Designing a minibinder for the ORF52 protein

The surface this binder covers on the ORF52 protein of Plutella xylostella granulovirus is mostly helical. One stretch presents leucine, isoleucine and valine among charged residues, and another mixes small, polar and hydrophobic side chains. The binder is a helical miniprotein of 93 residues.

Target sequence: MNYLTSVMEYFSSNRRIEDILIDLTYKVDDLQKSIEGLSYGEPLISPRSSNHSDGSNLGVFVKQRINNNTQLQYVTGNTAAYNTRKQMYEEINMDKIYDDKDPEPNLKKLKINEQLIRNGCELCTISDNSLIVNCDCDKVVRIIGEVLKE

Starting binder sequence: SLEKLAEKTIKKLEKSTDEYEKADYADILIQTLKRLLVENNASEKLLIQLIKMVDKMAEYVKHPKDPEKFYKEFIKDAKKLLKEFKKEIKKNQ

Here is the predicted structure of the unmutated complex.
């Protein structure tokens, strides 16, 4: 951090903003990981409510990034929060390649991740549902499509 | 738009009675606000305000206490951020 800050100092009008953006990004990503972990961990204040038993959902979104990387975003959860989270990814123009009820969404995520690795893609995990895949988007979509046919 | 999605998410958070659903909406709202601010080259002031909201939410997740009070203040902070964002964008256009 201090070395990067020093190198960017000749862009002095922008150095502070870039440091703030780096900090914000780390913190938002870490928070997302913590909240995703609540599905498998300790309850916040009260036991999980089973009254929202409208079934599990799985959404799969992709977007081409630089250097032949693909942003891969899974969306899971009950129907209300699931629909709102989908809207966020639609608003940032990610390509929706799957959106359906799924009784075992975590199993399908694991199958997709495994198949991507078997096809030579490297996965950089940001969180359980958010990954960067070191393959171009067309290849990622093709591989995911083969898994989703099952 | 991201702005309308943030407003919709605030309303959903206000109506939610499930602690896990509230955490999901708060995460969605934070991510939506981040993308909104970044895509619009928001000022340092607004970015720092969002960082403070993220820090508070992260602390709440680790040590939950008084969720009604926490989310009331969280929603207040989110509404203030959106109001200031709208004012800033109007000035800069």
């Amino acid at each position: 951090m201090n070395y990067l800050t020093s190198v960017m100092e000749y862009f002095s009008s922008n150095r502070r903003i870039e440091d703030i953006l780096i900090d914000l990004t780390y913190k938002v990503d870490d928070l997302q990981k913590s909240i995703e972990g609540l599905s498998y961990g300790e309850p916040l204040i009260s036991p999980r409510s089973s009254n929202h038993s409208d079934g599990s959902n799985l959404g799969v979104f992709v977007k081409q990034r630089i250097n032949n990387n693909t942003q891969l975003q899974y969306v899971t959860g009950n129907t209300a929060a699931y629909n709102t989270r989908k809207q966020m990814y639609e608003e940032i123009n990610m390509d929706k390649i799957y959106d359906d009820k799924d009784p075992e969404p975590n199993l399908k995520k694991l199958k997709i991740n495994e198949q991507l690795i078997r096809n030579g893609c490297e996965l950089c995990t940001i969180s359980d549902n958010s990954l960067i895949v070191n393959c171009d988007c067309d290849k990622v979509v093709r591989i995911i499509g083969e898994v989703l046919k099952e | 738009s991201l702005e309308k999605l943030a407003e919709k998410t605030i309303k959903k958070l206000e109506k939610s009675t499930d602690e896990y659903e509230k955490a999901d909406y708060a995460d969605i709202l934070i991510q939506t606000l981040k993308r909104l601010l970044v895509e619009n080259n928001a000022s340092e002031k607004l970015l720092i305000q969002l960082i403070k909201m993220v820090d508070k939410m992260a602390e709440y997740v680790k040590h939950p206490k008084d969720p009604e009070k926490f989310y009331k203040e969280f929603i207040k902070d989110a509404k203030k951020l959106l109001k200031e964002f709208k004012k800033e964008i109007k000035k800069n256009q």

All structures and binding outcomes here are computed predictions, not measurements. Each trial mutates the current lead, the best design up to that point. Residues belong to the binder unless marked as the target's.

1. Is L5I an upgrade over the starting design? No, it is a predicted downgrade. In helix 1, L5 rests against target Q87 and M88. Isoleucine keeps target Q87 but trades M88 for E91, and K8 loses its hydrogen bond to target Q87. Branching close to the backbone may fit this spot less well. L5 stays.

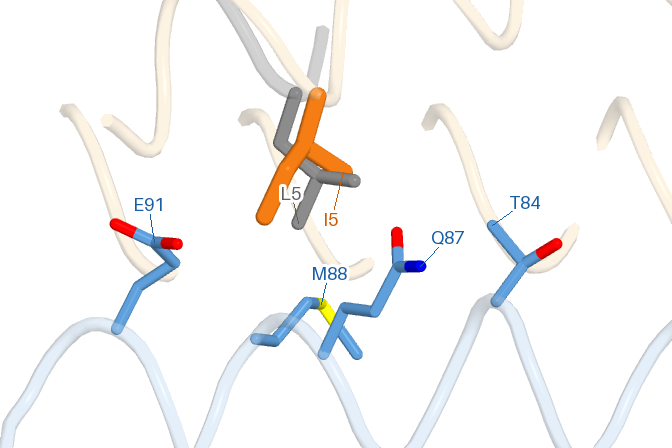
L5I beside target Q87, M88 and E91, with the old side chain gray, the new one orange and target residues blue. In every panel, a dashed line is a polar contact in that particular model; the description keeps to bonds found in a majority of the models.

2. Where does the variant with Y20F, L47V and V54Q land relative to the current lead? Far below it in predicted binding. In the lead, Y20 in helix 2 touches target L38 and P43 and hydrogen-bonds to the backbone of target L44. In helix 3, L47 meets target I20 and L21, and V54 meets target K27, V28 and L31. The variant cannot be placed reliably, so its contacts are unknown. A lost hydroxyl, a shorter side chain or an amide on a hydrophobic patch could each hurt. None is kept.

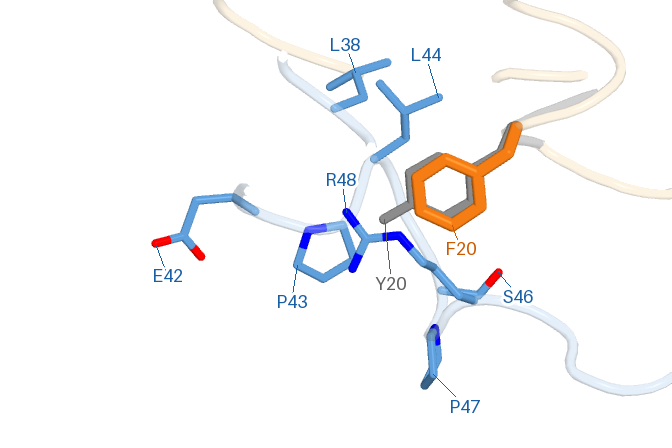
Y20F near target L38, P43 and L44, with the variant laid onto the earlier design's pose.

3. Is K12Q worth making? Probably, yes: a gain in binding is predicted. K12, in helix 1, only grazes target T84, whereas glutamine lies against it and forms a hydrogen bond. The shorter, neutral amide seems a better partner for the threonine hydroxyl. K12Q is carried forward.

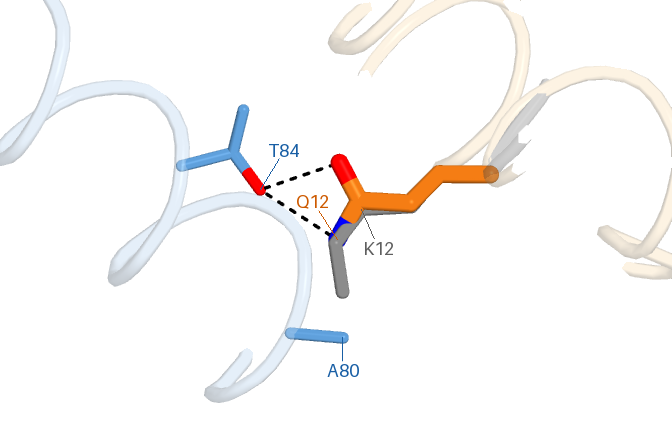
K12Q beside target A80 and T84.

4. Is Y25F an upgrade over the current lead? Yes, it is a predicted upgrade. Either ring, projecting from helix 2, covers target A80, A81 and T84, and this alanine-rich patch may prefer one without a hydroxyl. Elsewhere, K34 gains a hydrogen bond to target T25, while contacts with target P43, L44 and I45 drop away. Y25F is kept.

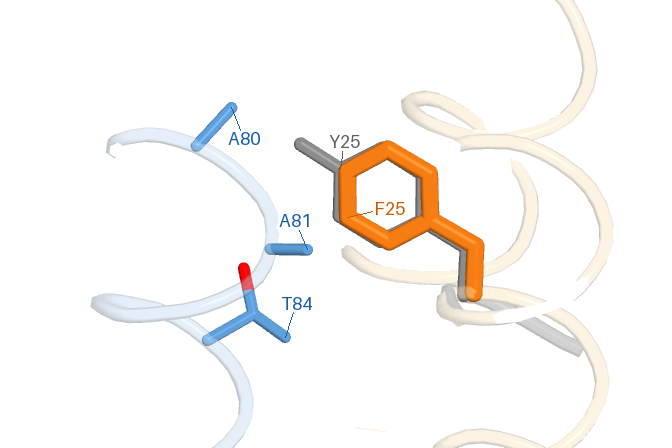
Y25F with target A80, A81 and T84.

5. Where do Y20R, R35Y and I48L together land against the current lead? Above it in modeled binding. R20 keeps the tyrosine's contact with target L38 and adds hydrogen bonds to target S39 and the backbone of target I35 and L38. Arginine's donors plausibly suit carbonyls exposed where a helix ends. Y35, in helix 2, reaches target M88 as well as I92, and L48, in helix 3, meets target I20 as isoleucine did. No mutation can be credited alone, and all three are carried forward.

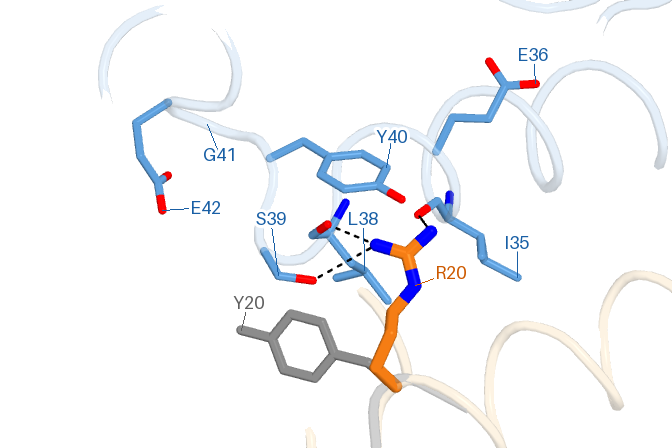
Y20R near target I35, L38 and S39.

6. Is S1G worth making? Not for binding, where no change is expected. The backbone of S1 hydrogen-bonds to target E91, which glycine merely brushes, and Q31 picks up contact with target V28. A bond at a presumably mobile chain end may count for little. The lead keeps S1.

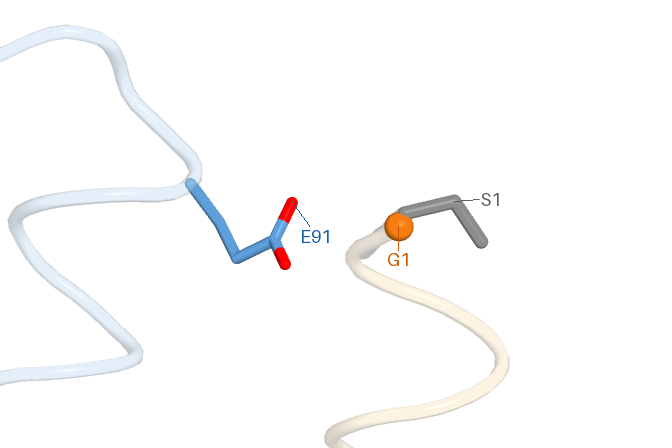
S1G beside target E91.

7. Does F25A improve on the current lead? No, it is a large predicted downgrade. F25 covers target A80 and A81, but alanine has no lasting contact. The hydrogen bonds from K8 to target Q87 and from Q12 to target T84 also vanish, although E44 gains contact with target I17. The ring probably fills space over the small alanines and helps seat helix 1. F25 stays.

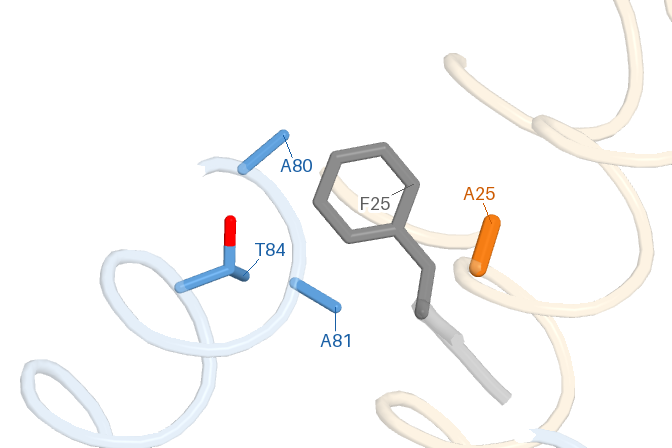
F25A with target A80, A81 and T84.

8. Where does the variant with D27Y, I51Y and D55K land? Far below the current lead in predicted binding. D27 in helix 2 forms a salt bridge with target R85, as D55 in helix 3 does with target K27. Both bridges go, and R20 loses several contacts. Y27 hydrogen-bonds to target V28 and Q32, and Y51 to target D23, while K55 hardly reaches target K27. The new bonds apparently cannot make up for the losses, though the mutations are not separated. All are dropped.

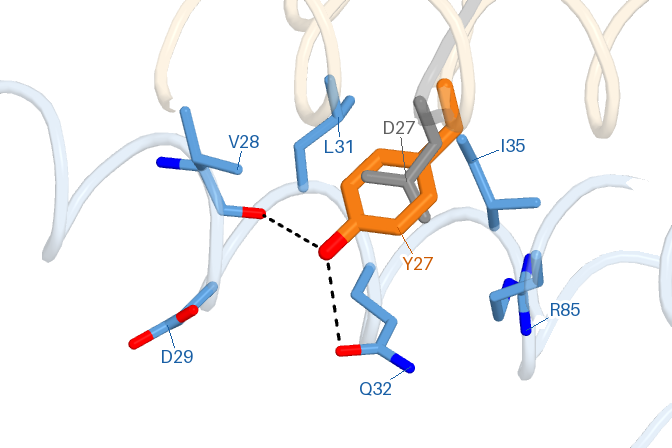
D27Y among target V28, L31, Q32, I35 and R85.

9. Are I28W, K34Q and Y35K worth making together? Probably not; binding is predicted to fall sharply. In helix 2, I28 sits against target A81, T84 and R85, and Y35 against target M88 and I92. Neither replacement holds a steady contact, while Q34 still meets target L24 and V28. Helix 1 also loses contacts with target Q87, E91 and I92. Tryptophan may be too bulky here, but it is not tested alone. The lead is unchanged.

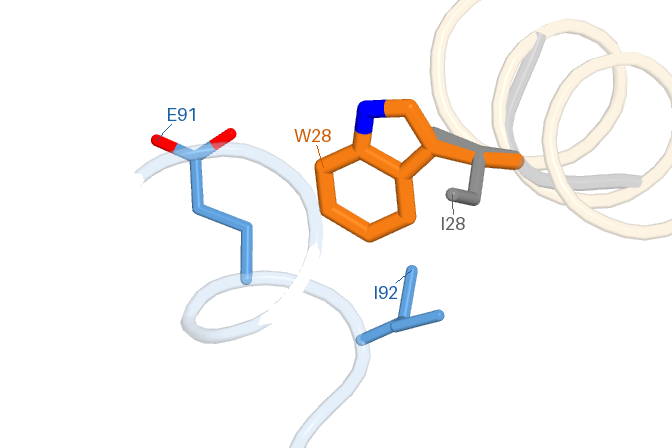
I28W with target E91 and I92, the old binder laid onto the new pose.

10. Is K34R an upgrade over the current lead? No, it is predicted to be a sideways move. Both side chains lie across target L24 and V28. Arginine adds a salt bridge to target D29, and E21 gains a hydrogen bond to target N78. Such polar pairs may bring little when water competes for them. K34 stays.

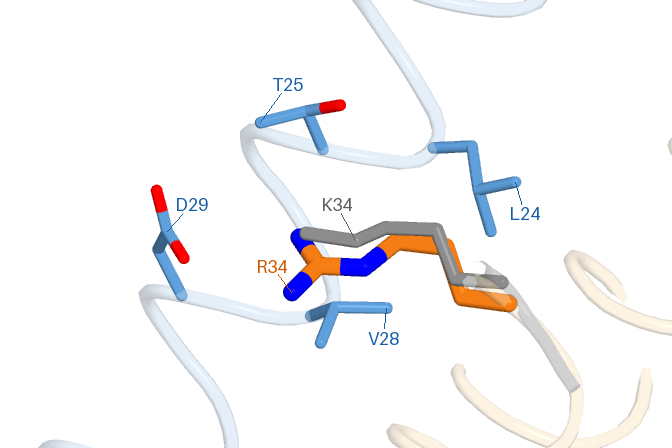
K34R near target L24, V28 and D29.

11. Where do L2P, I28L and I51F leave the design relative to the current lead? Far below it in computed binding. L2 lies against target E91 and I92, which proline only skims. L28 shifts from target A81 and R85 toward Q87 and M88, and F51 spreads from target L24 onto D23 and K27. K8 and Q12 lose their hydrogen bonds to the target. Either the proline or the reshaped position 28 could be unsettling helix 1. None is kept.

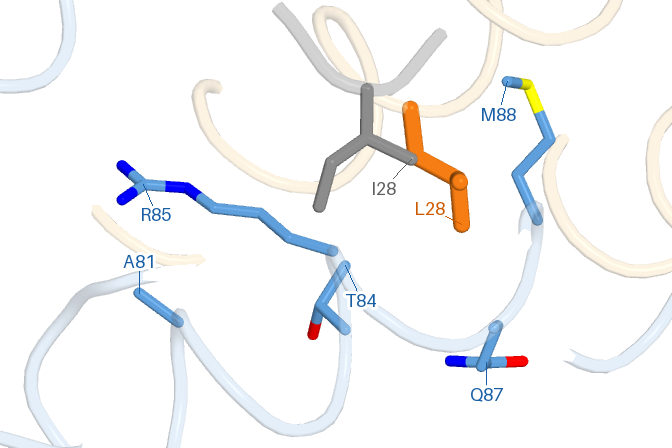
I28L among target A81, T84, R85, Q87 and M88.

12. Is the combination of D27V, Y35F and L48F worth it? Probably not; binding is predicted to fall. Valine touches target L31 and I35 but cannot form the aspartate's salt bridge with target R85. F35 still meets target M88 and I92, and F48 still meets target I20. Among other shifts, Q31 gains a hydrogen bond to target R85 and R20 loses one to target S39. The missing charge is a plausible cause, though not isolated. The lead stands.

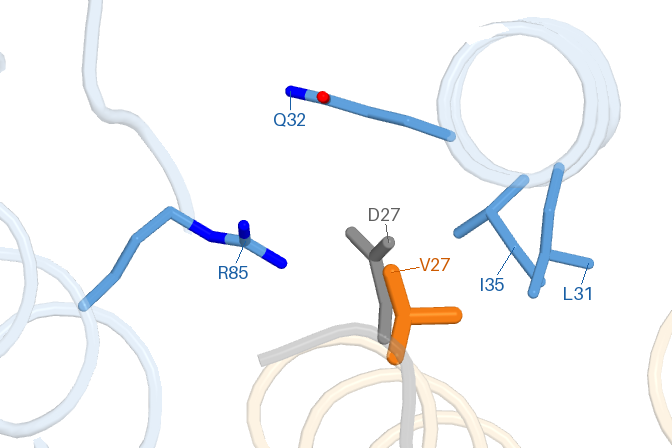
D27V with target L31, Q32, I35 and R85.

13. Is V38T an upgrade for binding? No, a sideways move is predicted. Valine and threonine have similar shapes, and from this spot in helix 2 both only graze target L21. So marginal a contact seems indifferent to an added hydroxyl. V38 stays.

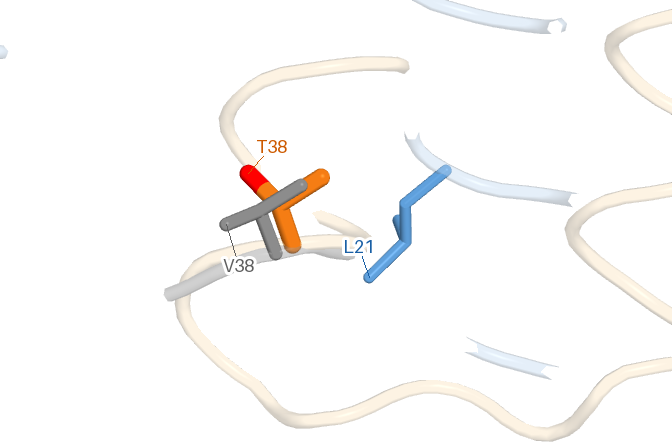
V38T beside target L21.

14. Where does Y35L land relative to the current lead? Below it in predicted binding. Leucine meets target M88 and I92 just as tyrosine does, and E21 gains a hydrogen bond to target N78. The contacts do not explain the drop. The lead keeps Y35.

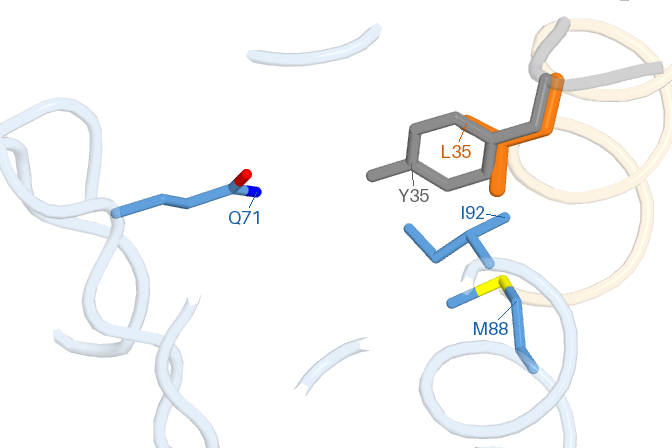
Y35L near target Q71, M88 and I92.

15. Is I51V worth making? Not for binding; no change is expected. The smaller valine still reaches target L24, suggesting that isoleucine's extra carbon adds little. R20 stops resting against target L38, at no evident cost. I51 is retained.

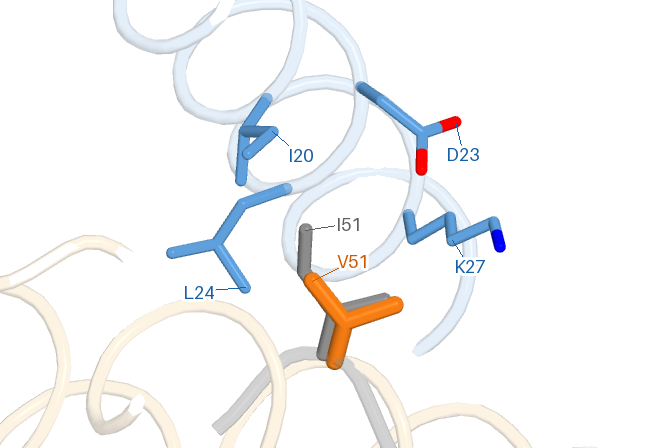
I51V with target I20, D23, L24 and K27.

16. Are S1L, L2K and I28K an upgrade over the current lead? No, they are a large predicted downgrade. L1 loses the serine's hold on target E91. K2 hydrogen-bonds to that residue's backbone but gives up target I92. K28 leaves target A81 and R85 and bonds to target Q87, while K8 loses its own bond there and L5 parts from target M88. Replacing hydrophobic side chains with charged ones probably disrupts this patch. All three are dropped.

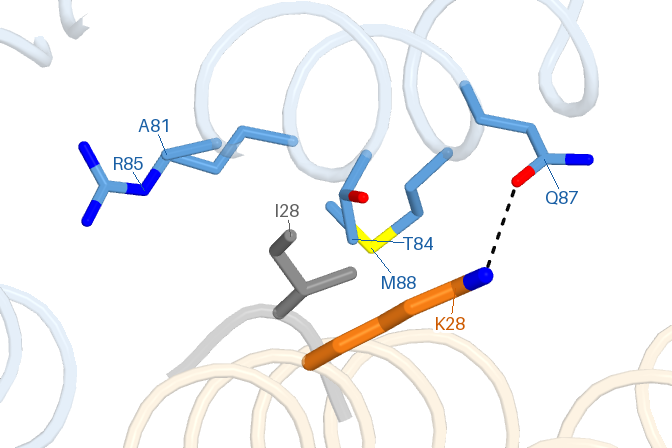
I28K among target A81, T84, R85, Q87 and M88.

17. Where does Y35A land against the current lead? On par in predicted binding. Alanine loses the ring's contact with target M88 and scarcely reaches target I92, which L2 also leaves. Meanwhile I28 picks up target M88, Q31 meets target V28 and K34 bonds to target T25, perhaps compensating. Since leucine fares worse than alanine, size alone cannot explain this position. Y35 stays.

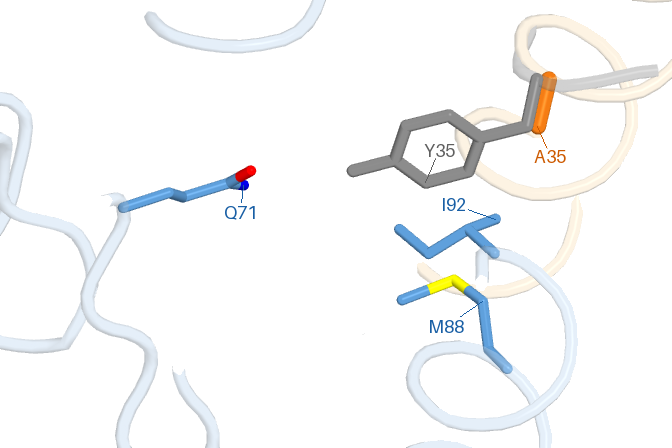
Y35A near target Q71, M88 and I92.

18. Is L48V worth it? Not for binding, which is expected to stay about level. Leucine rests on target I20, while the shorter valine only brushes it, so close packing from this position appears dispensable. The lead keeps L48.

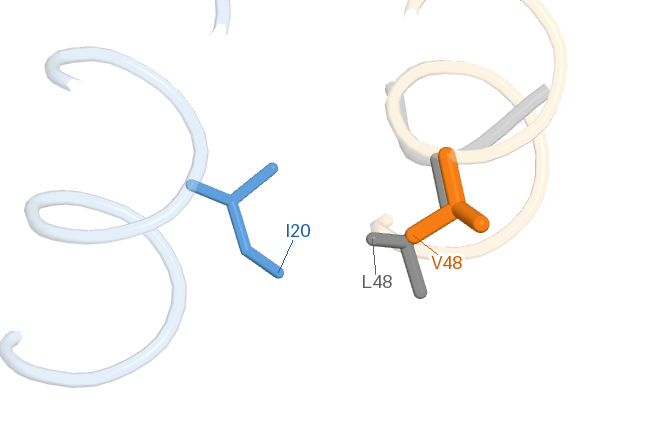
L48V beside target I20.

The best design overall comes from trial 5. It carries K12Q, Y20R, Y25F, R35Y and I48L, has a confidently modeled interface, and is predicted to bind far better than the start.

Final binder sequence: SLEKLAEKTIKQLEKSTDEREKADFADILIQTLKYLLVENNASEKLLLQLIKMVDKMAEYVKHPKDPEKFYKEFIKDAKKLLKEFKKEIKKNQ

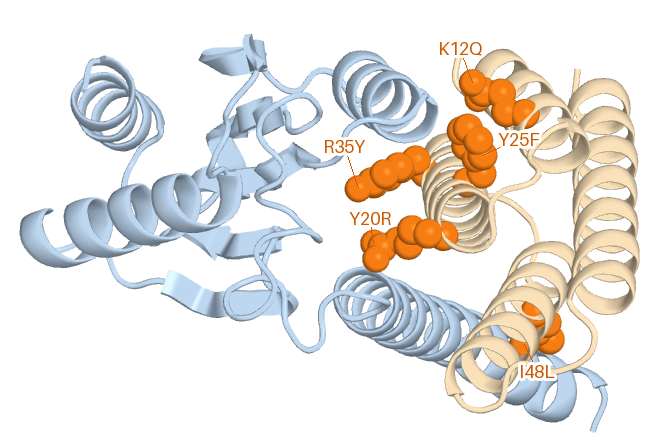
The final complex, with the target pale blue, the binder pale orange and side chains that differ from the start as orange spheres.

The predictions favor hydrophobic cover, edged with hydrogen bonds, along the target helix from A80 to I92. Single mutations support phenylalanine at binder position 25 over target A80 and A81, glutamine at 12 against target T84, and leucine at 5 against target Q87 and M88.

Less directly, combined mutations favor keeping L2 and I28 on that same helix, and hydrophobic L47 and V54 along the target stretch from I20 to L31. They also point to R20 for hydrogen bonds around target L38, and to acidic D27 and D55 opposite target R85 and K27.

Binder positions 1, 34, 38, 48 and 51 tolerate the modest single changes tried, with no predicted gain, and position 35 accepts alanine but does less well with leucine. The predictions argue against removing the ring at 25 and, more tentatively, against bulk or charge at 28, a polar residue at 54, or trading away the acidic partners of the target's basic residues.